The binder covered an exposed β-strand of the target, a STAS/SEC14 domain-containing protein from Asticcacaulis, along with the helices on either side. This surface mixes nonpolar patches with a cluster of arginines and several acidic side chains. The starting binder laid its second strand along the target's strand and its second helix across the adjoining sheet. All structures and binding outcomes here came from a structure prediction model, not from measurement.

Target: MSQKYRLSVYLDDIHSILIARVFGPMPSAELCDRFIEAYAEIGEPWRYDRLIDFRRYTGHLEDEDRERFAQTWAEWTRNVPEGRRVAFVTHDAVEEDSIQRDYASFPKDTMRNFYTADEALDWLTGRSGEVEFVPLALRA

Starting binder: MKKMKWILISFGGKIYPFRYLDLDSDDDDDDDDDDDDDEIVVSPSEFLSRYAELADEDDDDDLKEWLRLFLRLNQ

In silico complex, binder last:
């Protein structure tokens, strides 16, 4: 009997913030599919700053699924002029290769990693002046 | 197909609309039920009570964390 896994998505339309949380050992391809499905149901997900919480995720997202999602996002946002802030919340340090791959795949968005949801949310709302990490691709 | 649901939370004398997407539901919703999602207004404690009955241990922690972040946003 396999362990439960889930994706939950909440939208705060007052602050234009989307919160997604991933739980359990969700297979990589299915995680990609569920994000695509959720974003398609939302309609215009690029209009939100996004908090993606991986702290309860026990699976592993494979490169081919990351690329498939990135291609879908690029198609959706072809004519969208401005990006948003995306905060990833994890328990682990994020490797530079993973960060650089995300910048290359999502060139309009500003992406940062955090260890707590509070820090991530403060950054998304502009309340955090204490922790600042600007992606190198956006500085160029 | 999953559908967005509206949640209205009454807090501090104001009503805050959210939407959530429940992707774990396998219920077939091809019924023609007229779901009026944006008319359910709950307090934070009523919100937790409503969803705690549907949640296992992990779901309950998710709802509490989300509500905590929501209250942080609106202080």
């Amino acid at each position: 009997m396999s362990q439960k896994y889930r994706l939950s998505v909440y939208l705060d339309d007052i602050h234009s913030i989307l919160i997604a949380r991933v739980f359990g050992p969700m297979p990589s391809a299915e995680l990609c599919d569920r994000f695509i499905e959720a974003y398609a149901e939302i309609g215009e997900p690029w209009r939100y700053d996004r908090l993606i919480d991986f702290r309860r995720y026990t699976g592993h997202l494979e490169d081919e699924d990351r690329e498939r999602f990135a291609q879908t996002w690029a198609e959706w946002t072809r004519n969208v002029p401005e990006g948003r802030r995306v905060a990833f919340v994890t328990h682990d340090a994020v490797e530079e290769d993973s960060i650089q791959r995300d910048y290359a795949s999502f060139p309009k968005d500003t992406m940062r990693n955090f260890y707590t949801a509070d820090e991530a949310l403060d950054w998304l709302t502009g309340r955090s002046g204490e922790v600042e990490f600007v992606p190198l691709a956006l500085r160029a | 197909m999953k559908k967005m649901k509206w949640i209205l939370i009454s807090f501090g004398g104001k009503i805050y609309p959210f939407r959530y997407l429940d992707l774990d539901s396998d219920d077939d919703d091809d019924d023609d039920d007229d779901d009026d999602d944006d008319e359910i207004v709950v307090s934070p404690s009523e919100f937790l009570s409503r969803y705690a009955e549907l949640a296992d241990e992990d779901d309950d922690d998710d709802l509490k964390e989300w509500l905590r972040l929501f209250l942080r946003l609106n202080q």

The first variant, M4N+E65W, was predicted to impair binding, and the model could no longer place the binder with confidence. Binder M4 had rested against target L11 and E41, while binder E65 had formed a salt bridge with target R55. A nonpolar contact and a charge pair were given up together, and either could have mattered.

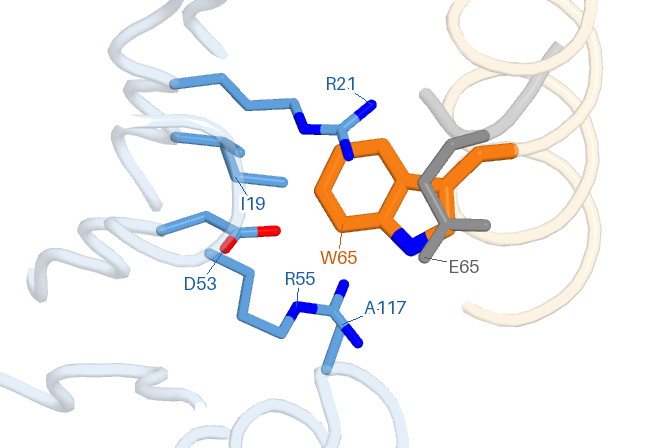
E65W near target R21 and R55, with the old side chain gray, the new one orange and target residues blue. Here and below, any dashes link polar atoms that lie close in one sampled model; the text follows the consensus of the predictions, so the two can differ.

S25N+W66I was more likely to bind, by the model, and replaced the start as the best design so far. In a binder loop, S25 had made no lasting contact, whereas the longer N25 hydrogen-bonded to the backbone of target Q3 and Y5, apparently extending the strand pairing. On the helix, W66 had lain against target Y10, and I66 also reached target I19 and R21. Both substitutions plausibly helped.

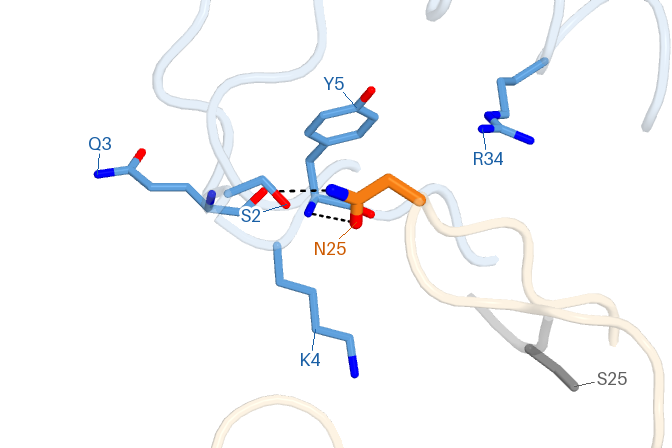
S25N beside target Q3, K4 and Y5, with the old binder laid onto the new pose.

With L23M+I66L, the binder was predicted to bind more weakly. Binder M23 kept leucine's backbone bond to target L7 and its packing against target R34, E37 and A38. Binder L66 likewise kept isoleucine's partners. The contacts did not explain the loss.

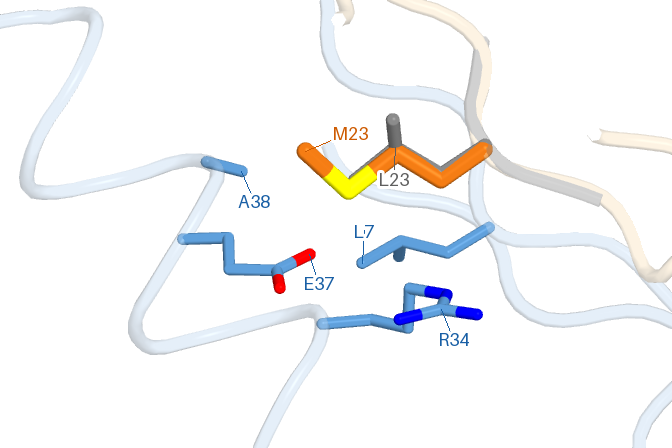
L23M among target L7, R34, E37 and A38.

F18A+I66L was predicted to impair binding severely, leaving no reliable placement of the binder. Binder F18 had only grazed target L11, but its ring may have supported the binder's own strand. Since I66L had been compatible with a defined complex in the previous variant, suspicion fell on F18A or on the combination.

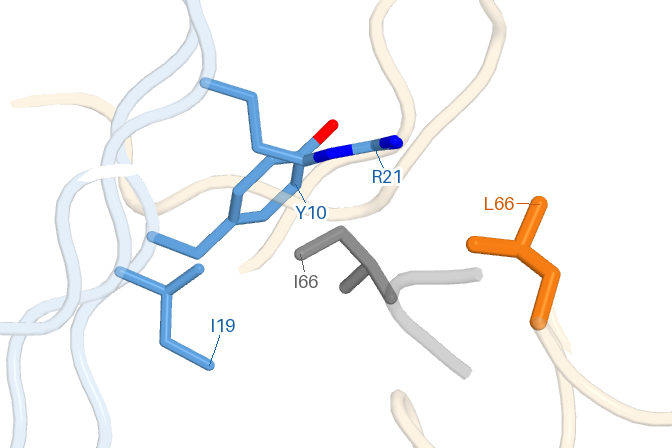
I66L near target Y10, I19 and R21, with the variant laid onto the earlier design's pose.

K3L+L63S+L69I left predicted binding essentially unchanged and was not kept. Binder positions 3 and 63 had only marginal contacts, with target E41 and Y10 respectively. Binder I69 sat against target I19, A117 and L121 just as leucine had, suggesting that this nonpolar patch accepted either shape.

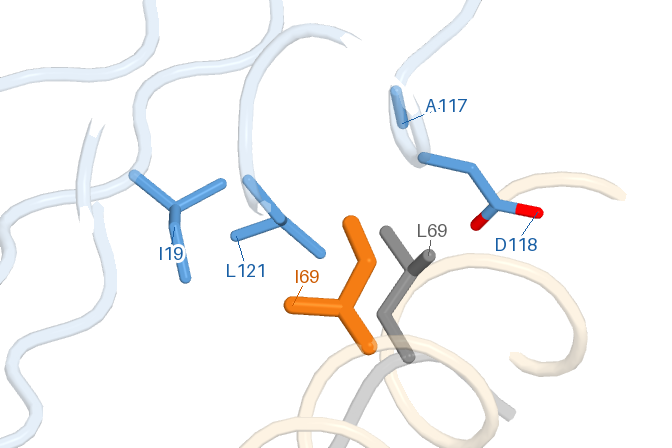
L69I against target I19, A117 and L121.

The model judged D59N+L69V less likely to bind. Neutralizing binder D59 removed its salt bridge with target R6. Valine, one carbon smaller than leucine or isoleucine, reached only target L121 from position 69, losing target I19 and A117. Lost charge pairing and an underfilled patch were both reasonable explanations.

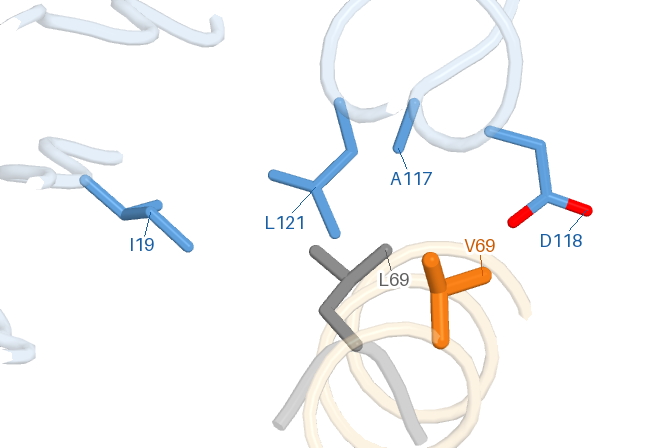
L69V near target I19, A117 and L121.

L23F+D24S was predicted to improve binding and was carried forward. Binder F23 kept the same partners as leucine, though its broad ring may have covered target R34, E37 and A38 more fully. Binder S24 stayed against target R6 and exchanged aspartate's backbone-mediated bond to target R34 for a hydrogen bond to the backbone of target Y5. Their contributions could not be separated.

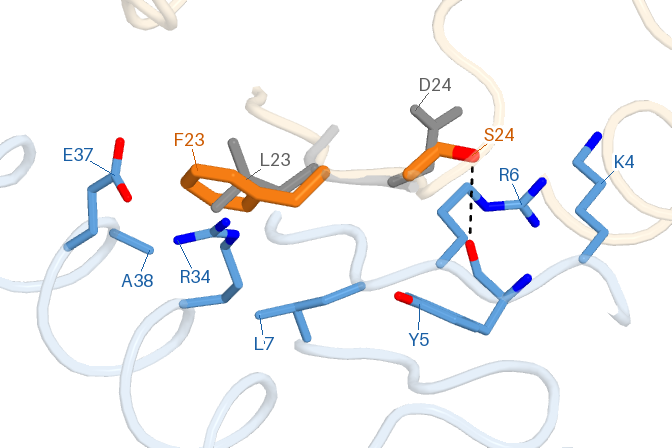
L23F and D24S beside target Y5, R6, L7, R34, E37 and A38.

Weaker binding was predicted for F23H+Q75R. Binder H23 retained the backbone bond to target L7 and touched target R34, but lost target E37 and A38, as might be expected of a smaller, more polar ring. At the binder's C-terminus, R75 brought a positive charge close to target R127, which Q75 had merely brushed, probably adding repulsion.

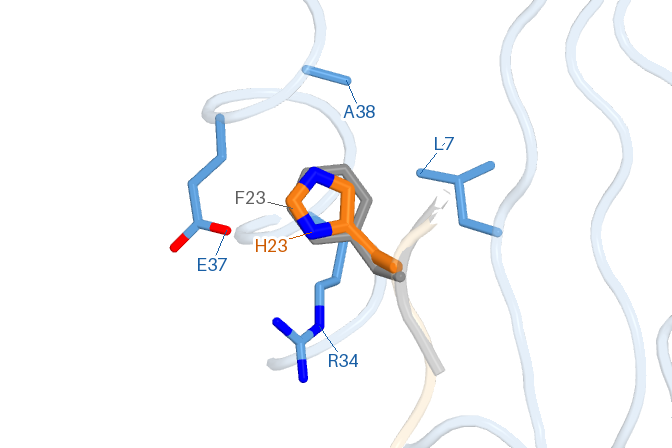
F23H near target L7, R34, E37 and A38.

R68A+L69I+F70K was less likely to bind, by the model. Binder A68 gave up arginine's salt bridge with target D118, and I69 this time missed target A117. Binder K70 gained a salt bridge with target D12 but lost phenylalanine's packing on target Y10 and L11. The new charge pair apparently did not make up for the losses.

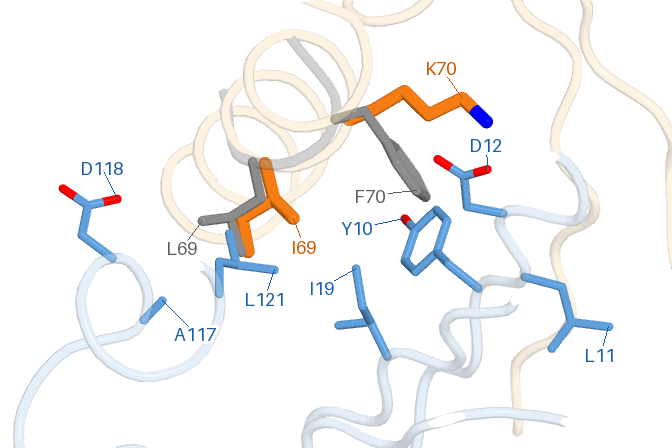
L69I and F70K near target Y10, L11, D12, I19, A117 and L121.

For N25Q+D58N+E65D, the model predicted much weaker binding. Binder Q25 still bonded to target Y5 but no longer engaged target Q3 or K4, suggesting that the extra methylene misplaced its amide. Binder N58 lost the salt bridge with target R56, and the shorter D65 paired with target R21 instead of R55. Any of the three could have contributed.

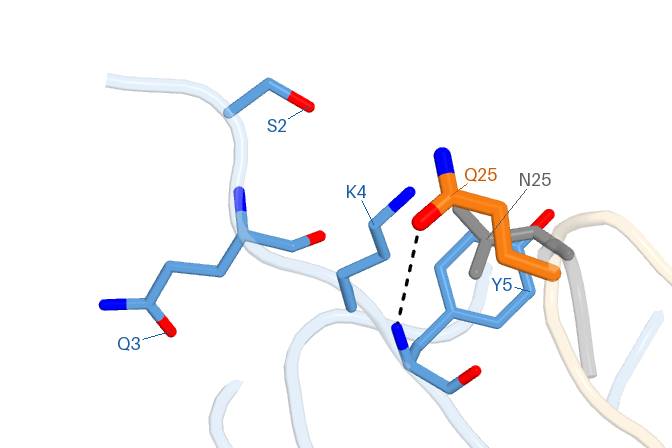
N25Q beside target Q3, K4 and Y5.

D62A+L73W was predicted to impair binding. Binder D62 had been a polar hub, forming salt bridges with target R6 and R21 and hydrogen bonds with target S8 and Y10. Alanine could only touch target R21. The bulkier binder W73 stayed on target H15, I17 and L121 and added T125, but lost target D12 and leucine's backbone-mediated bonds to target H15 and R127.

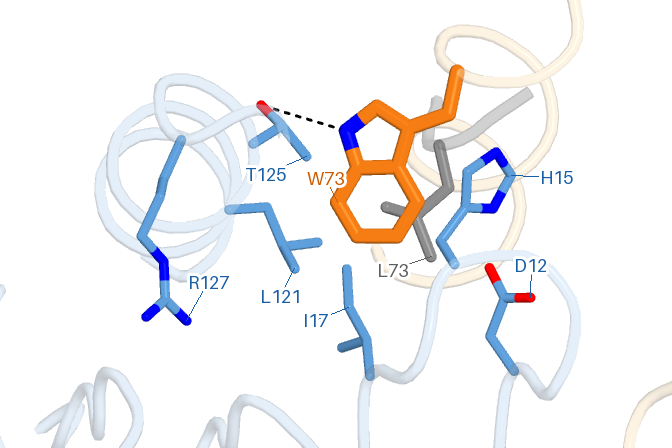
L73W among target D12, H15, I17, L121, T125 and R127.

D60I+L63K was predicted to bind more tightly and became the best design so far. Binder position 60 had no persistent target contact before or after. Binder K63 hydrogen-bonded to target Y10, which leucine had only skimmed, although it also came near the like-charged target R6. Elsewhere, binder D26 gained a salt bridge with target K4. The new bonds may have helped, as might an effect on the binder's very acidic helix.

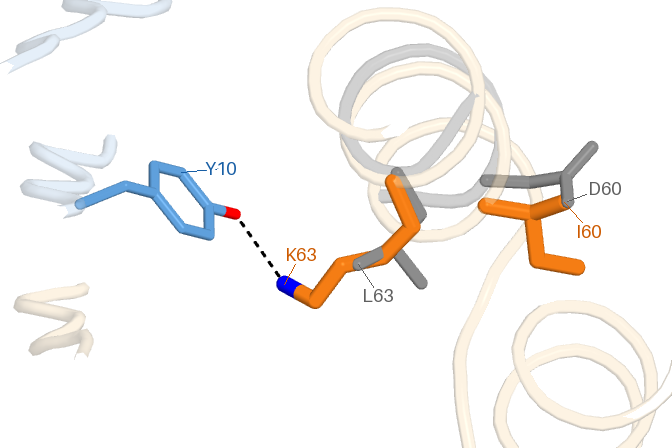
L63K and D60I, shown with target Y10.

By the model, L21M+R72H+N74D was less likely to bind. Binder M21 preserved the backbone bond to target V9 and the packing on target A38 and E41, and position 74 remained peripheral. The clearest change was at binder position 72, where arginine had formed salt bridges with target D118 and D122. The shorter, mostly neutral histidine made no stable contact, making it the likeliest cause.

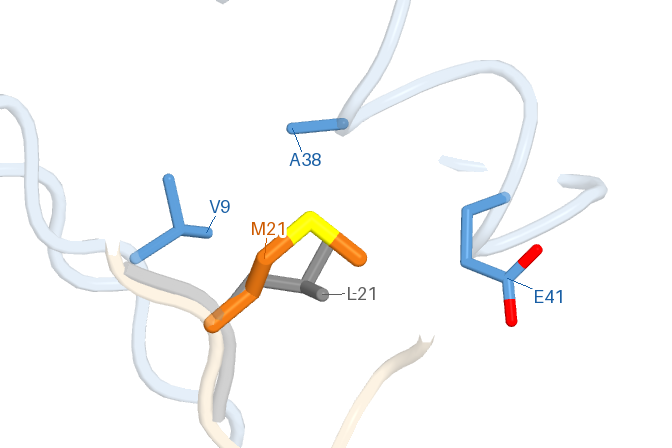
L21M against target V9, A38 and E41.

Y20M+D22V+N74H was predicted to improve binding, and all three substitutions were retained. Binder M20 lay on target Y10 as tyrosine had. Binder V22 gave up a hydrogen bond to target S8 but packed against both S8 and R6, and valine generally suits a β-strand. Binder H74 turned a glancing contact into a hydrogen bond with target D12 and packing on target I14 and H15, possibly securing the helix end.

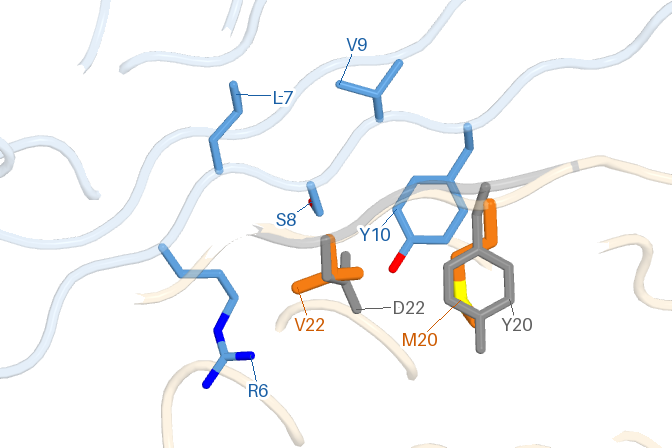
D22V and Y20M alongside target R6, S8 and Y10.

A large drop in predicted binding followed S24F+D26E+R68D. Binder F24 packed on target R6, which serine had hardly touched, but E26 lost aspartate's salt bridge with target K4. Binder D68 reversed the charge that had paired with target D118 and made no lasting contact. Two broken charge pairs probably outweighed the added packing.

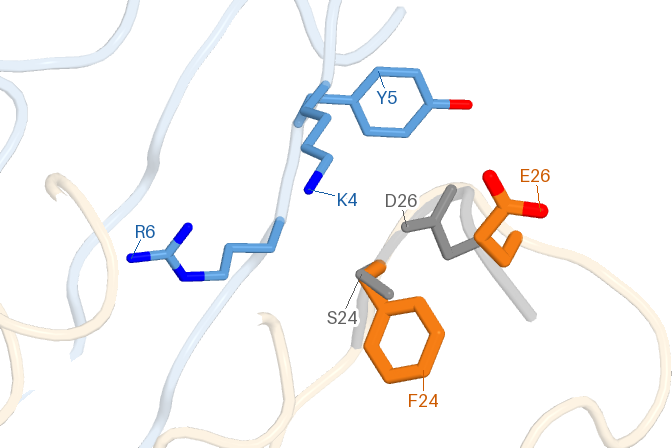
S24F and D26E near target K4, Y5 and R6.

I66F was predicted to bind more tightly and was adopted. Because it came alone, the gain could be assigned to this substitution. Binder F66 touched target Y10 and I19 just as isoleucine had, so the partners did not explain the improvement. Its flat ring may have fitted between them better, whereas the original, larger tryptophan had packed only on Y10.

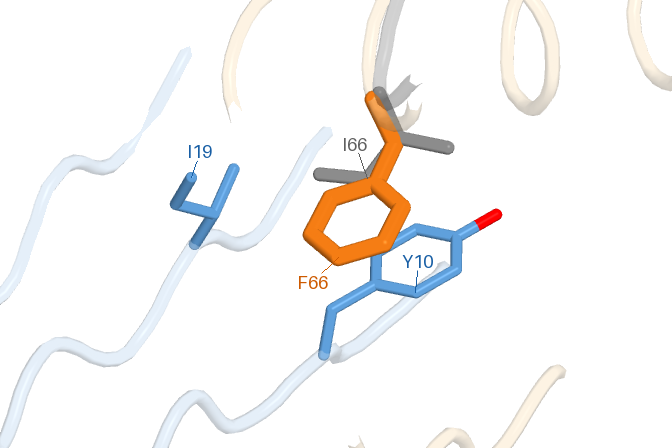
I66F against target Y10 and I19.

That last variant was the best design overall. It carried Y20M+D22V+L23F+D24S+S25N+D60I+L63K+W66F+N74H relative to the start and was predicted to bind far more tightly, with a confidently modelled interface.

Final binder: MKKMKWILISFGGKIYPFRMLVFSNDDDDDDDDDDDDDEIVVSPSEFLSRYAELADEDDIDDKKEFLRLFLRLHQ

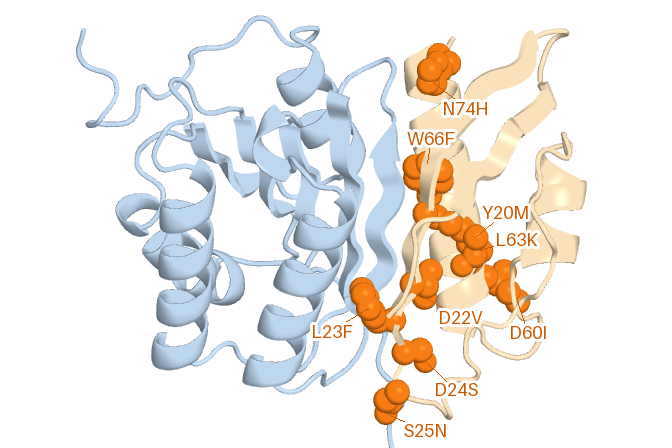
The final complex, with the target pale blue, the binder pale orange and side chains that differ from the start as orange spheres.

Against this target, the predictions favored a strand whose backbone paired with target L11, V9 and L7 through binder positions 19, 21 and 23, continued by asparagine at 25 bonding to target Q3 and Y5. They favored phenylalanine at binder position 23 against target R34 and E37, with nonpolar side chains at 18, 20, 21 and 22. On the binder's helix, the preferred pattern was phenylalanine at 66 against target Y10 and I19, a leucine-sized residue at 69 against target I19, A117 and L121, phenylalanine at 70, leucine at 73 and histidine at 74.

Around this core, the predictions favored complementary charges: acidic binder residues at 26, 58, 59, 62 and 65 facing target K4, R6, R21, R55 and R56, and arginines at binder positions 68 and 72 facing target D118 and D122. They disfavored variants that broke these pairs, shrank binder positions 18 or 69, put a polar ring at 23, or lengthened the side chains at 25 and 26. Only the preference for phenylalanine over isoleucine at 66 was tested alone, so the rest remained inferences from combined substitutions.